Side-chain replacements in a nanobody directed at Darcynin

The target was Darcynin, a protein from Pseudomonadota, of which the sequence used may be a single domain. Its site comprised a helical face, the following loop and a short strand.

Target sequence: MSVTHTRLHFFILLRALPAWLQLSREQRNTIATTALGKALSLSTAQQPLSLRHFDAEAFSGVCSDIVLCEAGDMLQWHCVMEILRDSPLFSAPYFELVHIIPALEEGFRQFEALQTA

Starting nanobody (VHH) sequence: QVQLVESGGGLVQAGGSLKVSCAASGRDVKLIAMAWFRQAPGKEREFVSGIIDEDNSHYADSVKGRFTISRDNTKNTVSLQMDSLKPEDTAVYYCAAQDRFSLNLFDESFYDYWGQGTQVTVSS

The predicted pose of the binder on its target:
């Protein structure tokens, strides 16, 4: 069996609020680094977290930012959201959550692999 | 433009200790994550330890409990204290860093800046 651990992908669509936009670049960097650092405390060698950040404001009227979170299971994902919910990103708030879109990378290929086992 | 310079490598007997350090320089640089990777002859480069801030440090299983990473965020300096060294720890140790919010501490492809490496040799 070649398919053992399916990584979960969560596209987090965010809209920056006026309070965020009024911060200095230094303030934004500190707040974001602290919040993301706390979330990454959940990352391990056996279950690494991967975060990828995309600027969307120039391209979308729906959201200003997209964060793609790759997590090992639903519990790891849930704990990531608990940490982020408590951070200033959402408690101040500096961002509103527009959507969370879960997905499986090449899920149809993983389905095919199970059928040949 | 960021430059990373490692220091502190050398030769040490098994069971000994060594500290490697890495300093980042460059105008207007705010590094988010810093890490150590190592490469033994004939092997793939592997993650050793990574750090975002004082409370968020990570270690490869093979070094956990023996190595301690620390970082001075005001100077963008990272150090790795290596205790109870084994011959298997012999490698070139590379400092790595990145200034993006795209983060995976264990994955070398997430780091944009790399030092030249410092040799650590552990004799039996």
């Amino acid at each position: 069996m070649s398919v053992t651990h399916t990584r979960l992908h969560f596209f987090i669509l965010l809209r920056a609020l006026p309070a965020w936009l009024q911060l200095s670049r230094e303030q934004r960097n500190t707040i974001a680094t602290t919040a993301l650092g706390k979330a990454l405390s959940l990352s391990t060698a056996q279950q690494p977290l991967s975060l990828r950040h995309f600027d969307a404001e120039a391209f979308s009227g729906v959201c200003s930012d997209i964060v793609l979170c790759e997590a090992g299971d639903m519990l790891q994902w849930h704990c990531v959201m608990e940490i982020l919910r408590d951070s200033p990103l959402f408690s101040a708030p500096y961002f509103e959550l527009v959507h969370i879109i879960p997905a499986l990378e090449e899920g149809f290929r993983q389905f095919e692999a199970l059928q040949t086992a | 433009q960021v430059q990373l310079v490692e220091s502190g490598g050398g030769l040490v007997q098994a069971g000994g200790s060594l500290k490697v350090s890495c300093a980042a320089s460059g105008r207007d640089v705010k590094l988010i994550a810093m890490a150590w990777f190592r490469q033994a002859p004939g092997k793939e480069r592997e993650f050793v330890s990574g750090i975002i801030d004082e409370d968020n440090s990570h270690y490869a299983d093979s070094v956990k409990g023996r190595f301690t990473i620390s970082r001075d965020n005001t100077k963008n300096t990272v150090s790795l204290q290596m205790d109870s060294l084994k011959p298997e720890d012999t490698a070139v140790y590379y400092c790595a860093a990145q200034d993006r919010f795209s983060l995976n501490l264990f994955d070398e492809s997430f780091y944009d800046y790399w030092g030249q490496g410092t040799q650590v040799t552990v004799s039996s």

Residues were numbered sequentially along each chain, not by an antibody scheme. All structures and outcomes were computational predictions, not measurements. Each trial modified the best design so far, termed the reference, and was compared with it.

In the first trial, Phe106Tyr in CDR3, computed binding went up. The ring lost contact with target Pro48 but stayed against Ser43, Thr44 and Ala45. Tyrosine also hydrogen-bonded to the Ser43 backbone, so its hydroxyl probably explained the gain. This variant became the reference.

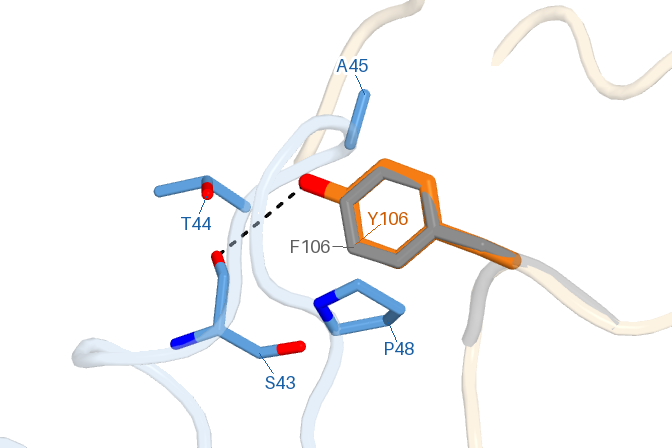
Phe106Tyr beside target Ser43 to Ala45 and Pro48, with the old side chain gray, the new orange and the target blue. Only one of the repeated predictions is pictured each time, with dashes for its possible hydrogen bonds; only those that persist from model to model count as bonds in the text.

Asn56Val/Leu103Val/Tyr106Phe/Phe110Leu made the modelled interaction much weaker. No reliable complex emerged, leaving only the old contacts to interpret. The replacements removed polar groups suited to the backbone of target Gly37 and Ser43, and shortened the side chains facing Leu36, Leu40 and Arg52.

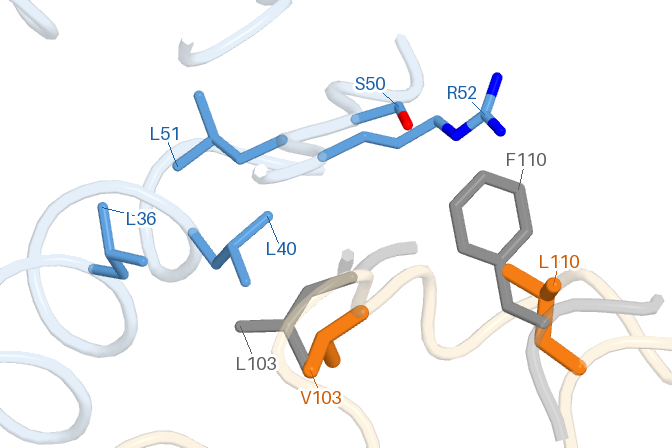
Leu103Val and Phe110Leu with target Leu36, Leu40 and Arg52.

With Ile52Leu/Glu54Gly/His58Lys/Ser102Arg, the modelled interface improved. Binder His58 had hydrogen-bonded to the backbone of target Leu40, whereas lysine reached that of Ser41 and Ser43, plausibly because a flexible amine suits carbonyls at a helix end. Binder Leu52 still rested against target Gly37 and Leu40, and position 54 had no steady contact before or after. Binder Arg102 stayed against target Arg52 but lost serine's bond to His53, whose backbone now paired with that of binder Phe101. Some packing was lost elsewhere, including that of binder Leu103 against target Leu36. No replacement could be credited alone, and all four entered the reference.

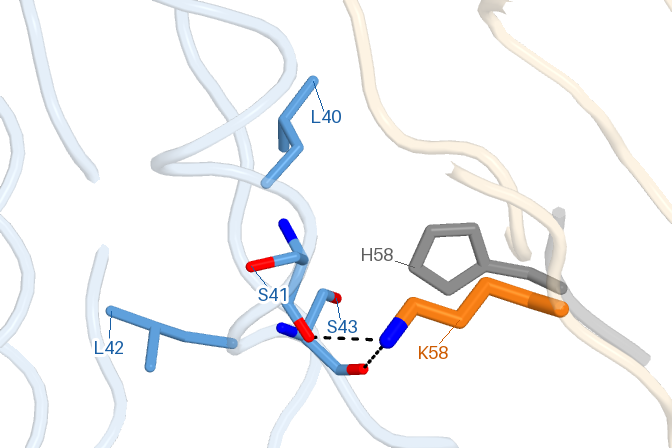
His58Lys with target Leu40 to Ser43.

Lys30Glu/Arg102Ser/Asn104Pro/Phe110Leu was predicted to be very harmful, and the binder could not be placed with confidence. Binder Lys30 had formed a salt bridge with target Glu26, which glutamate would be expected to repel. Proline may also have distorted CDR3 beside target Ser50.

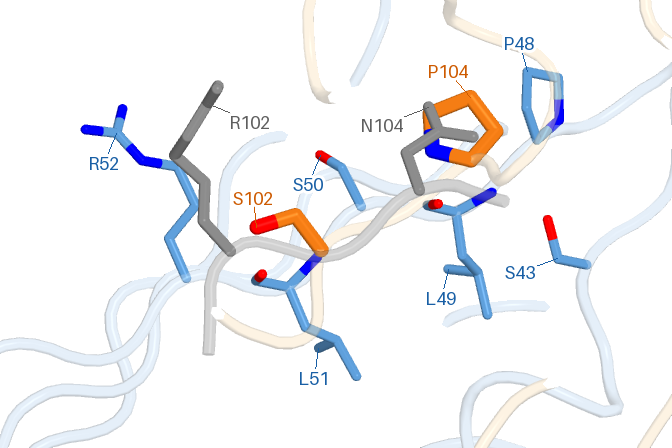
Arg102Ser and Asn104Pro laid onto the reference pose, near target Ser50 and Arg52.

After Lys30Arg/Phe101Met/Leu103Val/Tyr106Ala, computed binding went down sharply, with no dependable structure. Removing two aromatic rings and shortening a leucine probably left too little surface against the target's helix and loop.

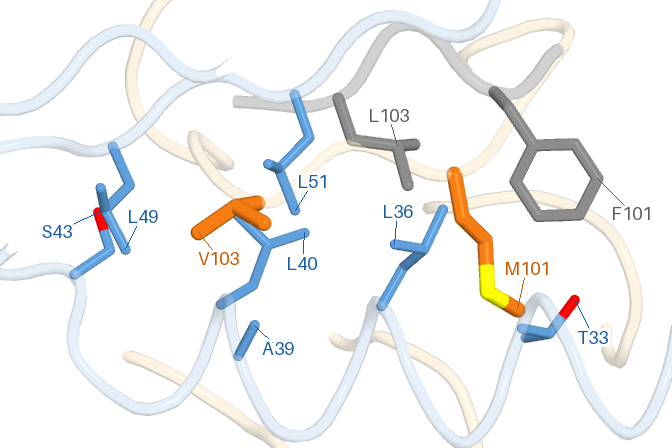
Phe101Met and Leu103Val laid onto the reference pose, near target Thr33, Leu36 and Leu40.

Lys30Thr/Asn56Glu/Lys58Asp/Arg102Lys caused the modelled interface to deteriorate greatly. The salt bridge to target Glu26 vanished, as did the CDR2 hydrogen bonds to target Gly37, Ser41 and Ser43, while binder Lys102 only grazed the strand. Carboxylates cannot donate hydrogen bonds to backbone carbonyls, which may have contributed.

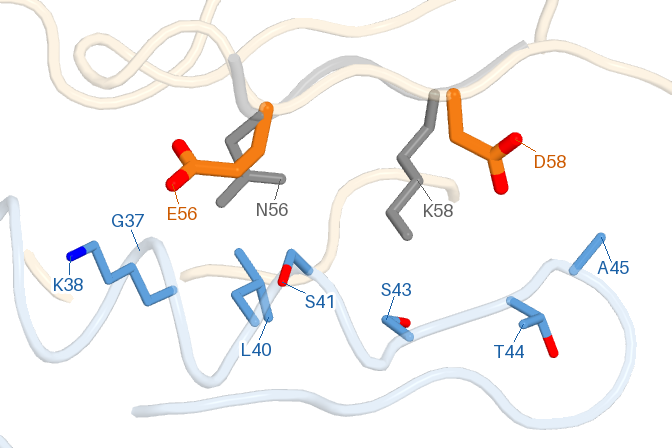
Lys58Asp and Asn56Glu with target Gly37, Ser41 and Ser43.

The single replacement Phe101Gly left the modelled interaction far weaker. The backbone bond to target His53 survived, but the ring's packing against Ala32, Thr33 and Leu36 disappeared, along with the salt bridge to Glu26. The aromatic side chain therefore seemed to seat the binder on the helix, although glycine's flexibility may have added to the cost.

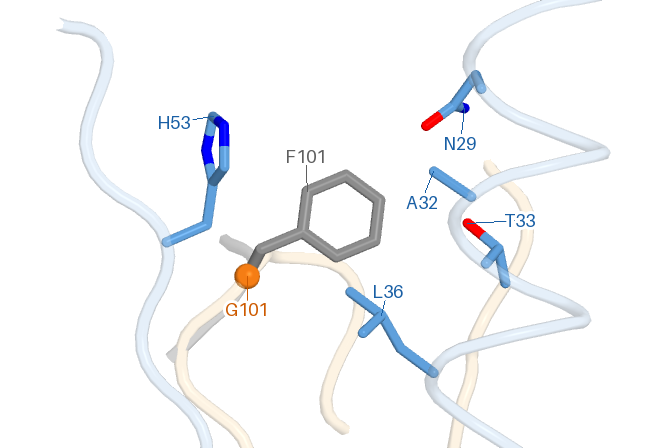
Phe101Gly with target Ala32, Thr33, Leu36 and His53.

For Leu52Trp/Arg102Lys/Leu103Ile/Tyr106Trp, computed binding dropped steeply and the binding geometry was uncertain. The tryptophans may have crowded the target's helix and loop, or the β-branched isoleucine may have fitted poorly beside target Leu40.

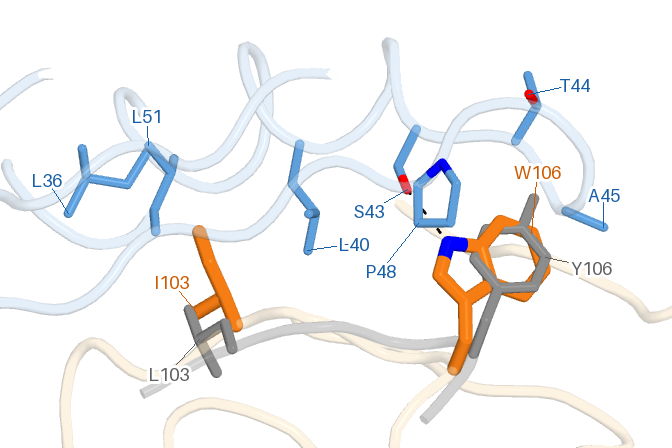
Tyr106Trp and Leu103Ile with target Leu40, Ser43 and Leu51.

Ile32Ser/Leu52Trp/Asn56Tyr/Lys58Thr was predicted to be strongly harmful. Binder Trp52 spread along the helix from target Thr33 to Leu40, and binder Tyr56 hydrogen-bonded to target Leu40 instead of Gly37. However, binder Ser32 and Thr58 made no steady contact, and Arg102 lost its packing with target Arg52. Broader coverage of the helix apparently did not compensate for losses that included the lysine's hydrogen bonds.

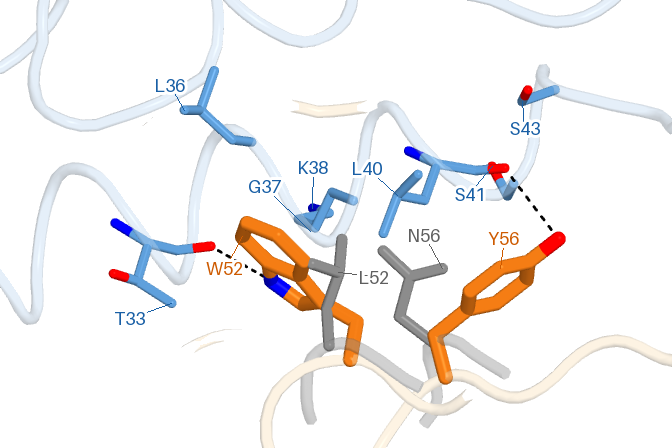
Leu52Trp and Asn56Tyr with target Thr33, Leu36, Gly37 and Leu40.

Under Ile32Thr/Lys58Arg/Asn104Ser/Phe110Ile, the modelled interface deteriorated severely, leaving no trustworthy arrangement. Position 58 kept its charge, but both side chains that had met target Ser50 became smaller, possibly loosening the hold on the strand.

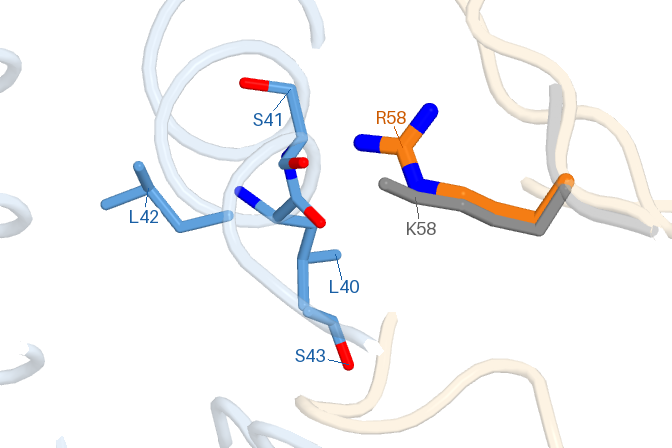
Lys58Arg laid onto the reference pose, near target Leu40 to Ser43.

Asn56Gln/Arg102Phe/Leu103Phe/Phe110Gln sent computed binding far down, and the new contacts could not be established. Binder Leu103 had lain against target Leu40 while pairing its backbone with Leu51, a dual role that a bulky ring might have disrupted.

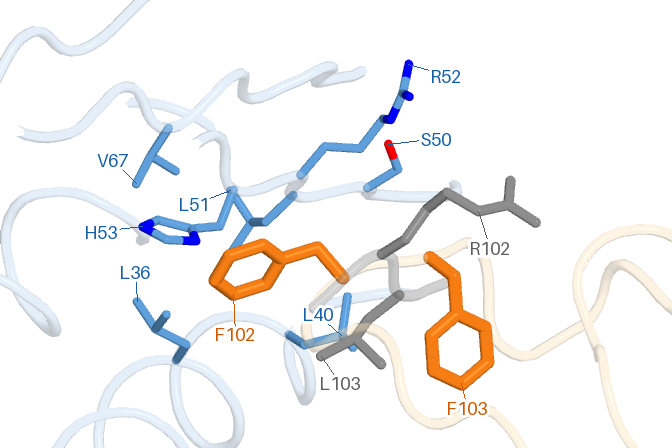
Arg102Phe and Leu103Phe with target Leu40, Leu51 and Arg52.

Lys30Arg, alone in CDR1, was predicted to be harmless but brought no clear gain. Arginine kept the salt bridge to target Glu26 and added a hydrogen bond to target Thr30. Either positive side chain seemed adequate, and the reference retained lysine.

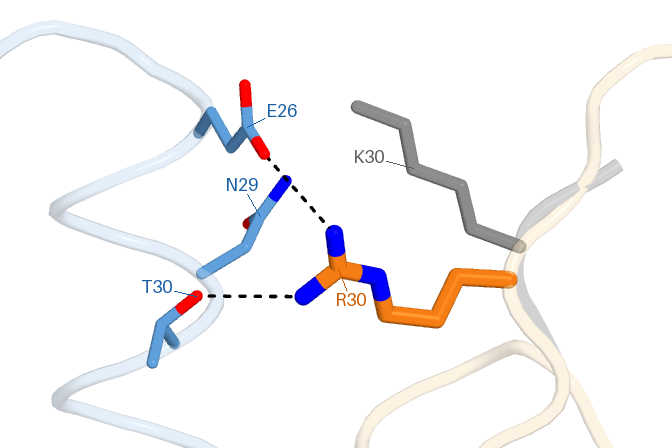
Lys30Arg with target Glu26, Asn29 and Thr30.

At the neighboring position, Leu31Asp made the modelled interaction weaker. Leucine had no steady contact, and aspartate merely brushed target Thr30 and Thr33. Binder Arg100 gained packing against the helix, but Lys30 lost target Glu26, and binder Phe101 lost target Leu36. The added negative charge may have disturbed the salt bridge and shifted the binder.

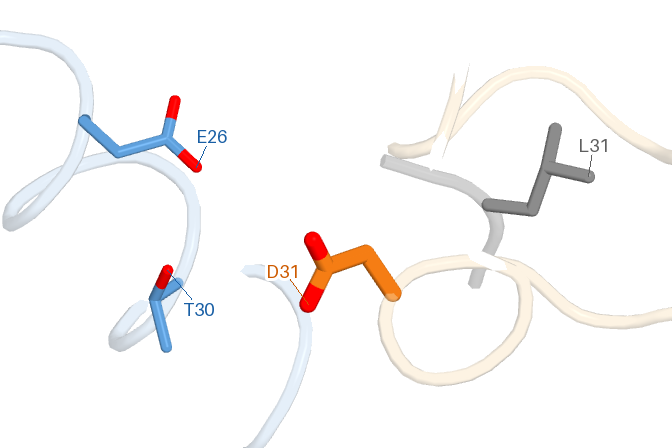
Leu31Asp near target Glu26 and Thr30, with the reference laid onto the new pose.

With Ile32Lys/Asn56Ile/Phe101His/Leu103Ile, computed binding fell heavily and no convincing complex was found. Histidine offered the helix a smaller, more polar ring, and isoleucine at 56 lacked an amide to bond with target Gly37, either of which could have mattered.

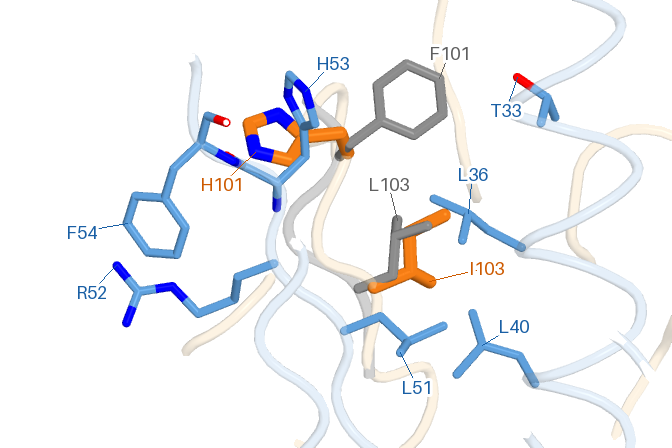
Phe101His and Leu103Ile laid onto the reference pose, near target Leu36, Leu40 and His53.

Phe101Trp/Arg102His/Leu103Phe/Asn104Leu greatly weakened the modelled interaction, and the binder's position was unresolved. This CDR3 segment had paired with the backbone of target Leu51 and His53, and larger rings perhaps prevented so close an approach.

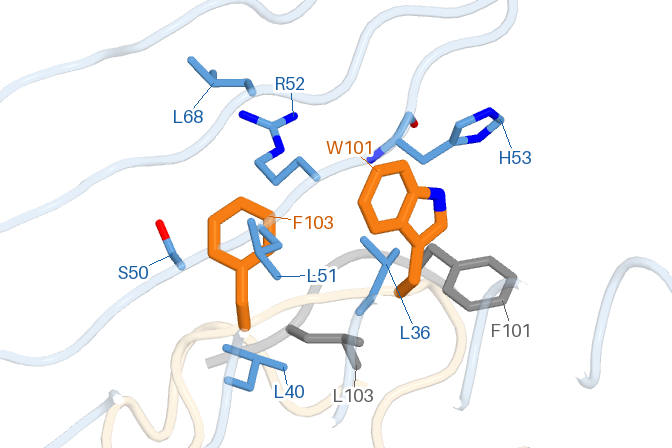
Phe101Trp and Leu103Phe laid onto the reference pose, near target Leu36, Leu40 and Leu51.

Leu52Phe/Lys58Tyr/Asn104His/Phe110Tyr brought a large deterioration of the modelled interface. Without a reliable structure, crowding at target Gly37 and loss of the amine near Ser41 and Ser43 remained only possible causes.

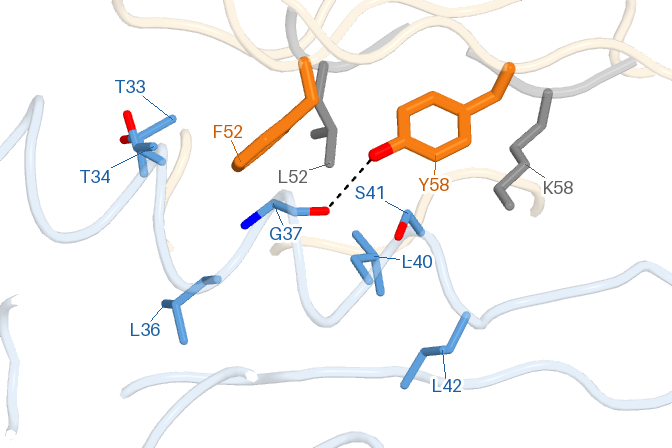
Lys58Tyr and Leu52Phe with target Gly37, Leu40 and Ser41.

The combination Ile32Leu/Leu103Ile/Tyr106Phe/Phe110Ser was predicted to be highly harmful and yielded no secure placement. Although mostly conservative, it removed the hydroxyl near target Ser43 and the ring against Ser50, losses that may have compounded.

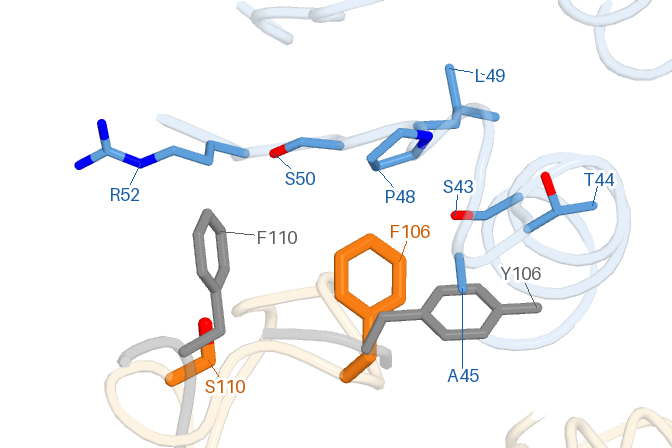
Tyr106Phe and Phe110Ser with target Ser43, Ser50 and Arg52.

Following Asn56Asp/Leu103Phe/Asn104Glu/Phe110Glu, computed binding went down drastically, with no interpretable contacts. Three carboxylates replaced neutral side chains that had met target Gly37, Ser41 and Ser50, where burying charge would probably be costly. The ring at 103 may also have contributed.

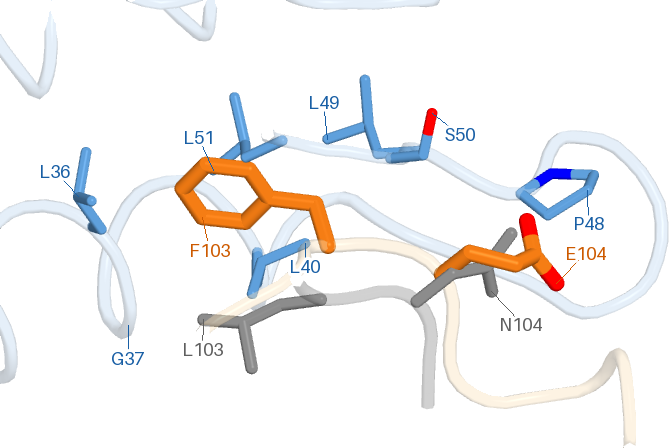
Leu103Phe and Asn104Glu laid onto the reference pose, near target Leu40, Ser50 and Leu51.

The best design was thus the reference established in the third trial. It carried Ile52Leu/Glu54Gly/His58Lys/Ser102Arg/Phe106Tyr and had a confidently modelled interface, with stronger predicted binding than the starting nanobody.

Final sequence: QVQLVESGGGLVQAGGSLKVSCAASGRDVKLIAMAWFRQAPGKEREFVSGILDGDNSKYADSVKGRFTISRDNTKNTVSLQMDSLKPEDTAVYYCAAQDRFRLNLYDESFYDYWGQGTQVTVSS

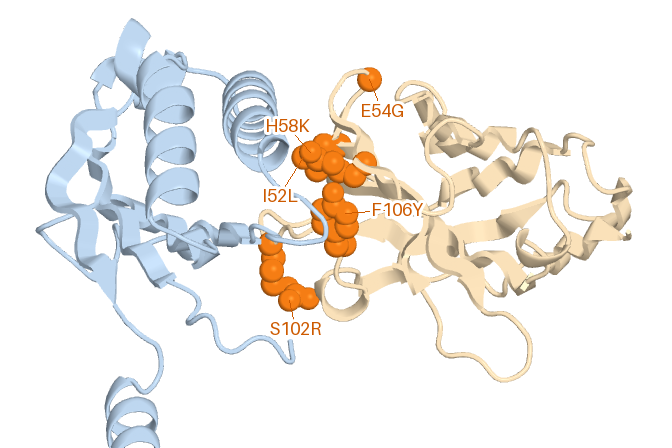
The final complex, with the target pale blue, the binder pale orange and the replaced side chains as orange spheres.

Overall, the predictions favored a CDR3 that paired its backbone with the target's strand at Leu51 and His53 while laying hydrophobic side chains, Phe101 and Leu103, against the helix. Single replacements gave the firmest evidence, supporting phenylalanine at 101 and tyrosine at 106, where a ring bearing a hydroxyl suited the target's loop. In CDR2, the preferred design placed aliphatic Leu52 against target Gly37 and Leu40, and offered the donors Asn56 and Lys58 to the target's backbone. Lysine or arginine at binder position 30 complemented target Glu26, while binder Arg102, Asn104 and Phe110 covered the strand.

The predictions disfavored glycine at binder position 101 and aspartate at 31. Acidic residues at 30, 56, 58, 104 or 110, aromatic bulk at 52, and every tested departure from Leu103, Asn104 or Phe110 also accompanied much weaker computed binding, but only in combinations, so their individual costs remained uncertain.